# Design review: a minibinder for a Bacteroidales methyltransferase

The target is methylated-DNA--protein-cysteine methyltransferase from Bacteroidales.

Target sequence: MKAFLQSPVGVIEIEETNGFISALRIVSEIVQTDETLVSVLDEAIRQLKEYFAGERKTFDLPLAQEGTSFQEKAWDYLNTIPYGETVSYKQEAISIGSPKGCRAVGSANGKNNIAIIVPCHRVVNEGGKLGGYAYGLEVKKKLLELESRQKKIF

Starting binder: MKEKIREDGNEPALEYEDEDGNRYFLDLNRMRNKSEKSENEPYKVIVAVILKDGEFVPIKIPVSEEEYERLKKDKEALIEAFEEIIEEYKKQ

In silico complex, binder last:
């Protein structure tokens, strides 16, 4: 089943499979879907609304994200990066046991099918340059700016 | 140990900076990755350590569902767990 949410970075399409979140995409328009009451999608929408409002920094959702062993290591690492913090592609590559694999982790991050919730936007090049992003650098920049502003509210 | 508790929707977050400038972050993170593995995926307590020189070290502590739910409801228990994880890390 799919659900949609308007957001500051565009229309968010969320997909579930058998009670697990299986995809999050940023799309250009809402595709009409059946009005279906699926509790995991309703919960994901609520948490995403809280995230964009600056009220939520972590997600508590069941995920179904399958890939190669290397991809799963890369995505699992992404989930350890704190809200409002960034790490380099080099640090990610070293941490998952592939210290020469910066391009490979960049490719794995680009194949992350649960954007935002699995935070590949928090990985940047050294010196703070953005690198790449599946949905374009403007979206990546907006996500990082959102998280940076909320971190400084103390 | 000084910490700032930031309300973040449904989960508290704890943060601590030690005398050496290392920063420690605890966020309760209940993520289940459905794969060909067990239906009962472990819950985790994740403490992110950002060293003074910028190196990032994630600490992952598997916990039972019962312990995870206890830590969500009991801030004193969460603070104690955070302190214990930091102290154990520093022994290394």
């Amino acid at each position: 089943m799919k659900a949609f949410l308007q957001s500051p970075v565009g229309v968010i399409e969320i997909e579930e499979t058998n009670g697990f979140i299986s995809a999050l995409r940023i799309v250009s328009e809402i595709v009409q879907t059946d009005e279906t009451l699926v509790s995991v999608l309703d919960e994901a929408i609520r948490q995403l609304k809280e995230y964009f409002a600056g009220e939520r920094k972590t997600f508590d959702l069941p995920l179904a994200q399958e890939g190669t062993s290397f991809q799963e290591k890369a995505w699992d690492y992404l989930n350890t990066i704190p809200y409002g913090e960034t790490v380099s592609y080099k640090q990610e590559a070293i941490s998952i046991g592939s210290p020469k694999g910066c391009r490979a982790v960049g490719s794995a991050n680009g194949k992350n099918n649960i954007a935002i919730i699995v935070p590949c936007h928090r990985v940047v090049n050294e010196g703070g340059k953005l690198g790449g992003y599946a949905y374009g650098l403007e979206v990546k920049k907006k996500l990082l700016e959102l998280e940076s502003r909320q971190k400084k509210i103390f | 140990m000084k910490e700032k508790i930031r309300e973040d929707g449904n989960e508290p977050a704890l943060e601590y900076e030690d005398e050496d400038g290392n920063r420690y972050f605890l966020d309760l993170n209940r993520m289940r990755n459905k794969s060909e593995k067990s239906e009962n995926e472990p819950y985790k307590v994740i403490v992110a350590v950002i060293l003074k020189d910028g190196e990032f070290v994630p600490i992952k502590i598997p916990v039972s569902e019962e312990e995870y739910e206890r830590l969500k409801k009991d801030k004193e228990a969460l603070i104690e767990a955070f302190e214990e994880i930091i102290e154990e890390y520093k022994k290394q």

All structures and binding effects described here come from computation, not measurement.

## 1. R23P

The replacement R23P is strongly disfavored by the calculation relative to the starting design. Binder Arg23, in the second strand, forms a salt bridge with target Glu85 while lying near the like-charged target Lys151. With proline, the binder cannot be placed reliably. Proline lacks both the charge and a backbone NH, so it may cost the salt bridge and disturb the strand.

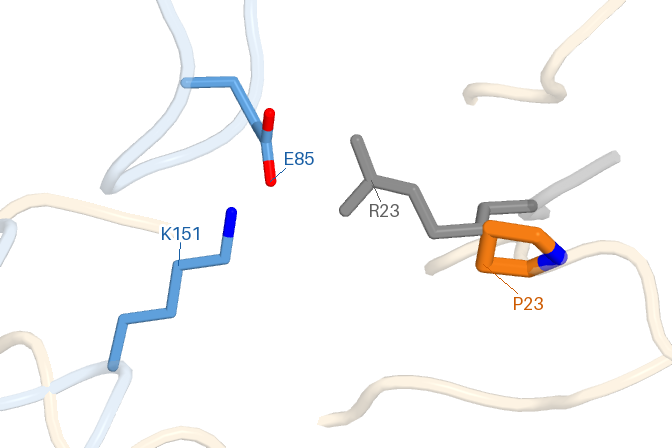
R23P overlaid on the earlier pose, with the old side chain gray, the new one orange, and target Glu85 and Lys151 blue. Each close-up shows one of several predicted models, with close polar atoms joined by dashes; the discussion ignores those that don't recur across predictions.

## 2. F25M

With F25M, predicted binding is about the same. Methionine rests against target Pro82 just as binder Phe25 does, suggesting that this contact needs a nonpolar surface more than a ring. Elsewhere, binder Lys34 loses its packing with target Phe20. Phenylalanine is kept.

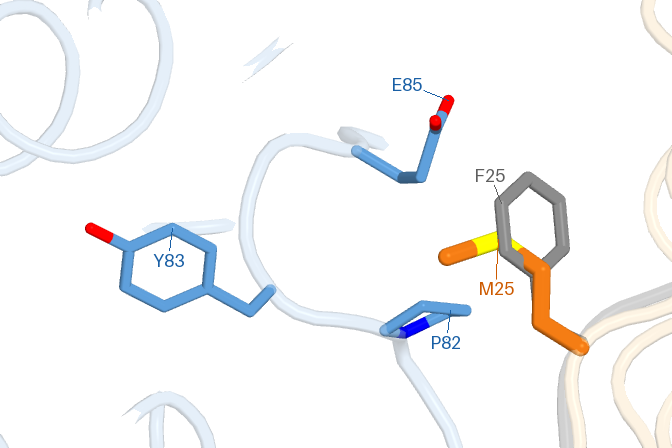
F25M beside target Pro82, Tyr83 and Glu85.

## 3. M31T

M31T is predicted to weaken binding. Binder Met31 reaches from the second strand to target Asn79, whereas the variant has no dependable pose. The short, branched threonine may lack the reach to do the same job.

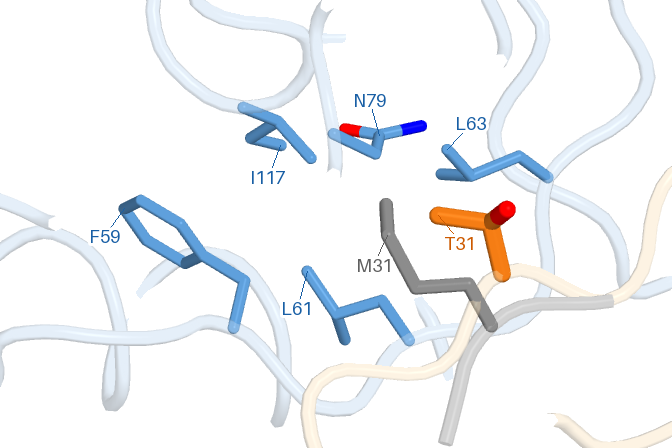
M31T with target Leu61, Leu63 and Asn79.

## 4. R32E

The R32E variant comes out far behind in the prediction. Binder Arg32, also in the second strand, lies against target Pro62, and with glutamate the docking becomes uncertain. Either the shorter side chain or the reversed charge could be responsible.

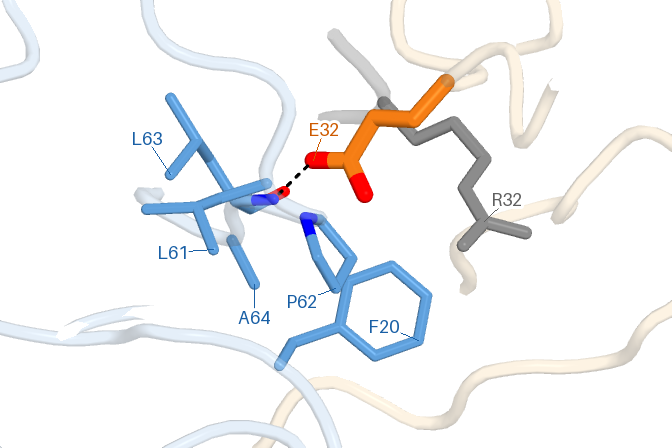
R32E near target Phe20, Pro62, Leu63 and Ala64.

## 5. D8T, S35E and I46L

Together, D8T, S35E and I46L are expected to give a much weaker binder. In the binder's loops, Asp8 contacts target Lys57 and Ser35 grazes target Glu66, while Ile46 in its third strand sits on target Thr80. No clear binding arrangement emerges for the variant. Removing an acid near a lysine and adding one near a glutamate could both hurt, but neither effect is isolated.

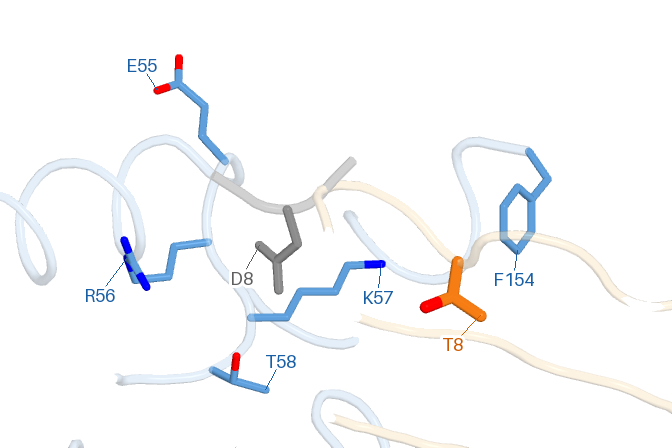
D8T overlaid on the earlier pose, near target Arg56, Lys57 and Thr58.

## 6. D8E, G9E and R23W

The combination of D8E, G9E and R23W is heavily disfavored by the calculation, and its placement is unresolved. Binder position 8 keeps its charge, but an acid replaces binder Gly9, which brushes target Glu55, and tryptophan cannot reproduce the salt bridge to target Glu85. Both variants lacking binder Arg23 fare poorly, consistent with a useful bridge, though the loop replacements may contribute here.

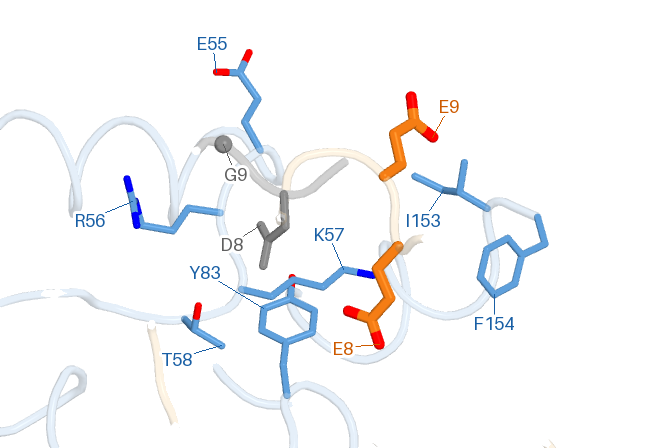
D8E and G9E overlaid on the earlier pose, near target Glu55, Arg56 and Lys57.

## 7. K34I, I50L and P58T

K34I, I50L and P58T are jointly predicted to weaken binding greatly. Binder Lys34 leans on target Phe20 and shares a backbone hydrogen bond with target Leu63. Binder Ile50 and Pro58 meet target Glu85 and Thr80, respectively. Three strands change at once and the resulting pose is uncertain, so the loss cannot be traced to one replacement.

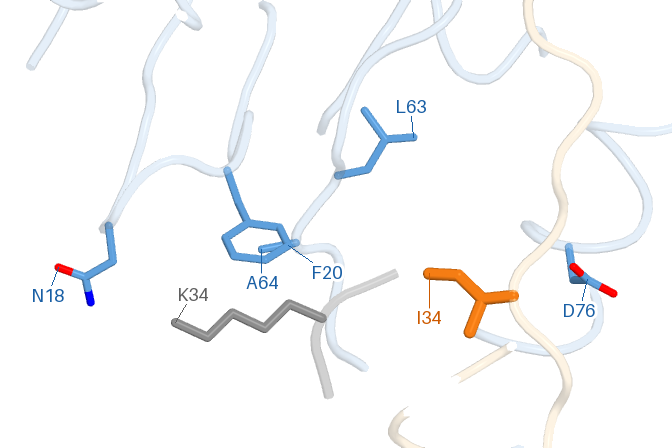
K34I overlaid on the earlier pose, near target Phe20, Leu63 and Ala64.

## 8. N10Y, R30N and I46L

A design with N10Y, R30N and I46L comes out behind in the prediction. Beforehand, binder Asn10 only skims target Glu50 and Arg56, and binder Arg30 is similarly loose against target Asp60 and Leu61. The variant's contacts cannot be read reliably. I46L also appears in trial 5, so leucine may fit target Thr80 less well, but it is not tested alone.

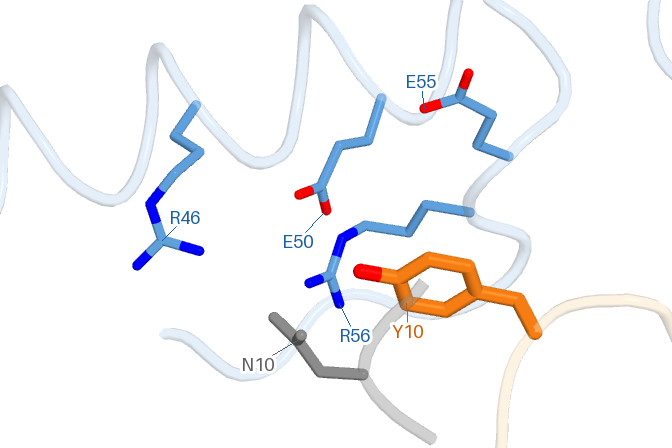
N10Y overlaid on the earlier pose, near target Glu50, Glu55 and Arg56.

## 9. R6H, E11D and I50V

The variant carrying R6H, E11D and I50V is expected to be a weaker binder. Binder Arg6 originally contacts target Phe154, and binder Glu11 sits near the like-charged target Asp60. Aspartate retains that charge, while valine offers less surface to target Glu85. Without a trustworthy pose, these explanations are tentative. The starting design is still the best design so far.

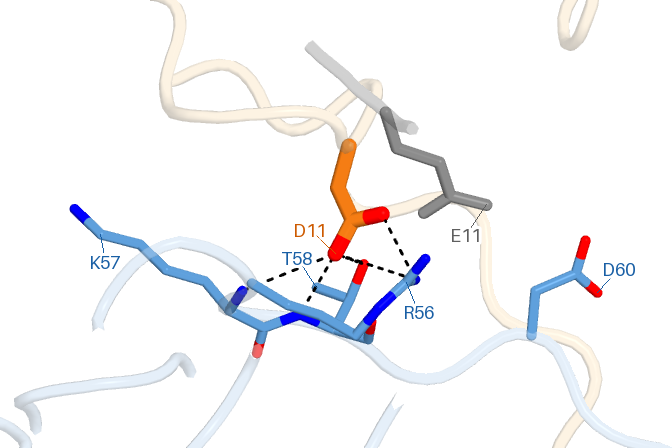
E11D with target Arg56, Lys57, Thr58 and Asp60.

## 10. N33F, P42F and L51K

N33F, P42F and L51K together are predicted to strengthen binding greatly. Binder Asn33, in the second strand, hydrogen bonds to the backbone of target Gln65. Phenylalanine instead packs across target Gln65, Glu66, Gly67, Glu72 and Trp75, where a loop lies beside a helix. A broad ring plausibly suits the tryptophan and the nonpolar portions of its neighbors. In the binder's third strand, Pro42 and Leu51 have no persistent target contact; their replacement Phe42 just reaches target Glu72, and Lys51 gains none.

Binder Arg30 now lies against target Phe20 and Pro62 and pairs backbones with target Leu63, while binder Met31 leaves target Asn79 and binder Lys34 leaves target Phe20. The contacts suggest a role for Phe33, but the gain belongs to the set. All three replacements are carried forward into the best design so far.

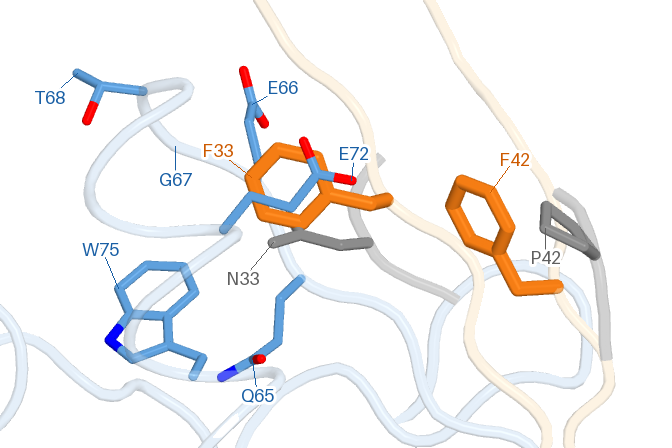
N33F and P42F, with the old binder overlaid on the new pose, near target Gln65, Glu72 and Trp75.

## 11. N10E

Against this updated design, N10E comes out far behind in the prediction. Binder Asn10, in a loop, now nestles against target Glu50 and hydrogen bonds to target Glu55, including its backbone. Glutamate loses those bonds and puts a negative charge near Glu50, so this acidic patch probably prefers a neutral hydrogen bond donor. Binder Phe33 also loses contact with target Glu66, Gly67 and Trp75.

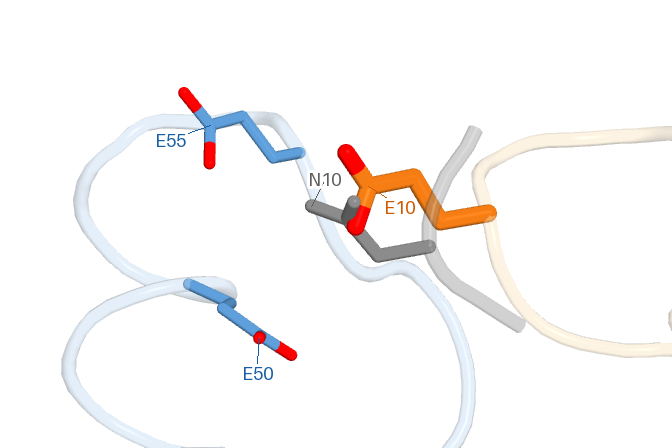
N10E beside target Glu50 and Glu55.

## 12. D8S, E17M and R32A

The calculation strongly disfavors D8S, E17M and R32A in combination. Binder Asp8 has a salt bridge to target Lys57, which serine reduces to a glancing contact. Binder position 17 has no steady contact either way. Binder Arg32 now covers target Phe20 and Ala64 and pairs backbones with target Leu63 and Gln65; alanine retains only the Gln65 bond.

The pose shifts: binder Arg30 loses target Phe20 and Leu63, and binder Met31 loses target Gln65, although binder Phe33 picks up target Asp76. The long Arg32 side chain may help hold the paired strands together, but the other replacements could share the blame.

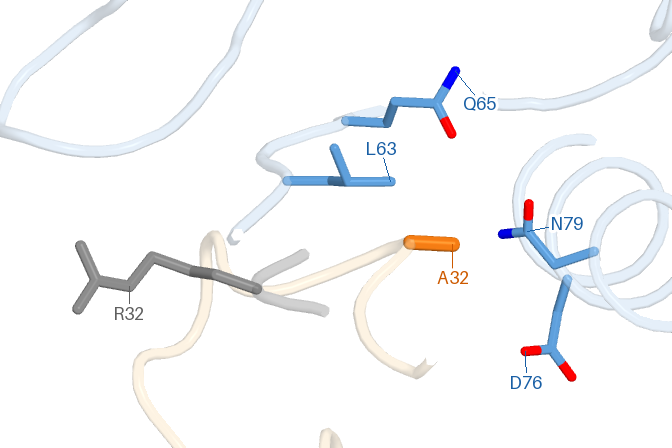
R32A, with the old binder overlaid on the new pose, showing target Leu63, Gln65, Asp76 and Asn79.

## 13. R6S

R6S is expected to make a far weaker binder. In the best design so far, the binder's loop residue Arg6 has no lasting target contact, and serine makes none either. Yet the binder moves, separating its Met31 from target Gln65 and its Phe33 from target Glu66 and Gly67. Local contacts do not explain the shift.

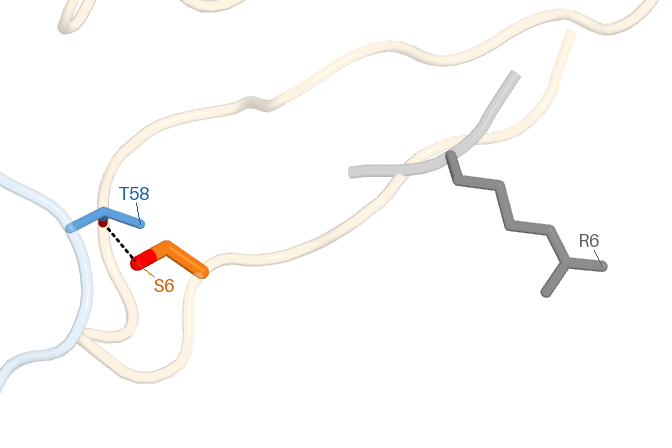
R6S, with the old binder overlaid on the new pose, showing target Thr58.

## 14. Y16E

Y16E is predicted to weaken binding sharply. Binder Tyr16, in the first strand, makes no consistent target contact, and the variant cannot be positioned with confidence. The interface offers no explanation, though the ring may support the binder's own fold.

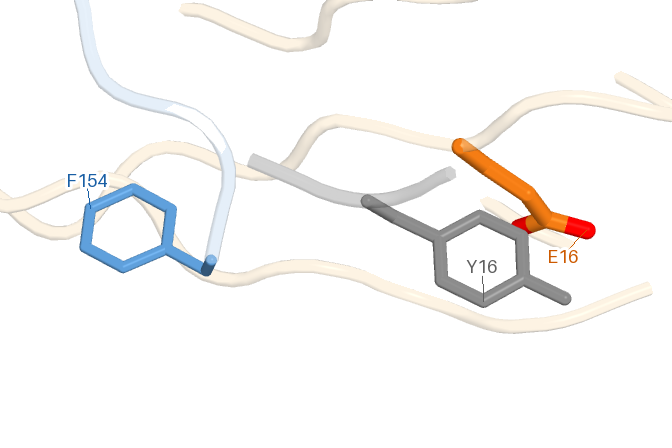
Y16E with target Phe154.

## 15. D8L

The D8L variant comes out ahead in the prediction. Binder Asp8 gives up its packing and salt bridge with target Lys57, and leucine only lightly touches target Lys57, Thr58 and Phe154. These contacts do not readily explain the gain; perhaps the salt bridge barely repays the cost of drawing its charges out of water. Threonine, glutamate and serine were tried here only alongside other replacements, so they give no clean comparison. D8L is kept.

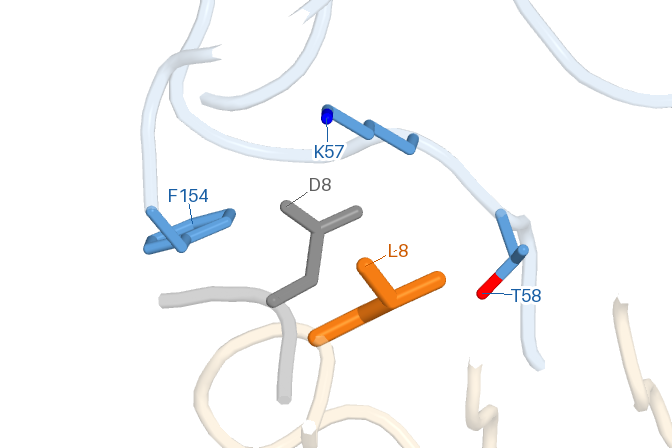
D8L near target Lys57, Thr58 and Phe154.

## The final design and what the target wants

The best design overall carries D8L, N33F, P42F and L51K, and is expected to be a much stronger binder than the start, with a confidently modelled interface.

Final binder: MKEKIRELGNEPALEYEDEDGNRYFLDLNRMRFKSEKSENEFYKVIVAVIKKDGEFVPIKIPVSEEEYERLKKDKEALIEAFEEIIEEYKKQ

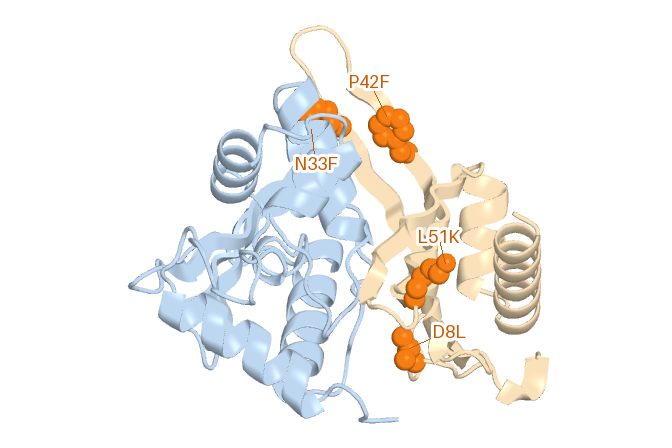
The final complex, with the target pale blue, the binder pale orange and the side chains changed from the start as orange spheres.

The predictions favor a binder strand, Arg30 through Lys34, that pairs with the backbone of target Leu63, Gln65 and Gly67. Long side chains appear to suit it, with arginines at binder positions 30 and 32 over target Phe20 and methionine between them. An aromatic ring at binder position 33, favored together with Phe42 and Lys51, reaches target Trp75.

A second, largely nonpolar patch of binder Phe25, Ile46, Ala48, Ile50, Phe56 and Pro58 covers the region around target Thr80 and Pro82, with methionine tolerated at position 25. Basic binder residues complement the target's acids: Arg23 meets Glu85, Lys44 and Lys60 meet Asp76, and Lys72 meets Asp60. Of these, only Arg23 was varied.

In the binder's early loop, the predictions prefer leucine to aspartate at position 8 and neutral asparagine to glutamate at position 10. They also argue against proline at 23, threonine at 31 and glutamate at 32, and favor keeping binder Arg6 and Tyr16 even though neither steadily contacts the target.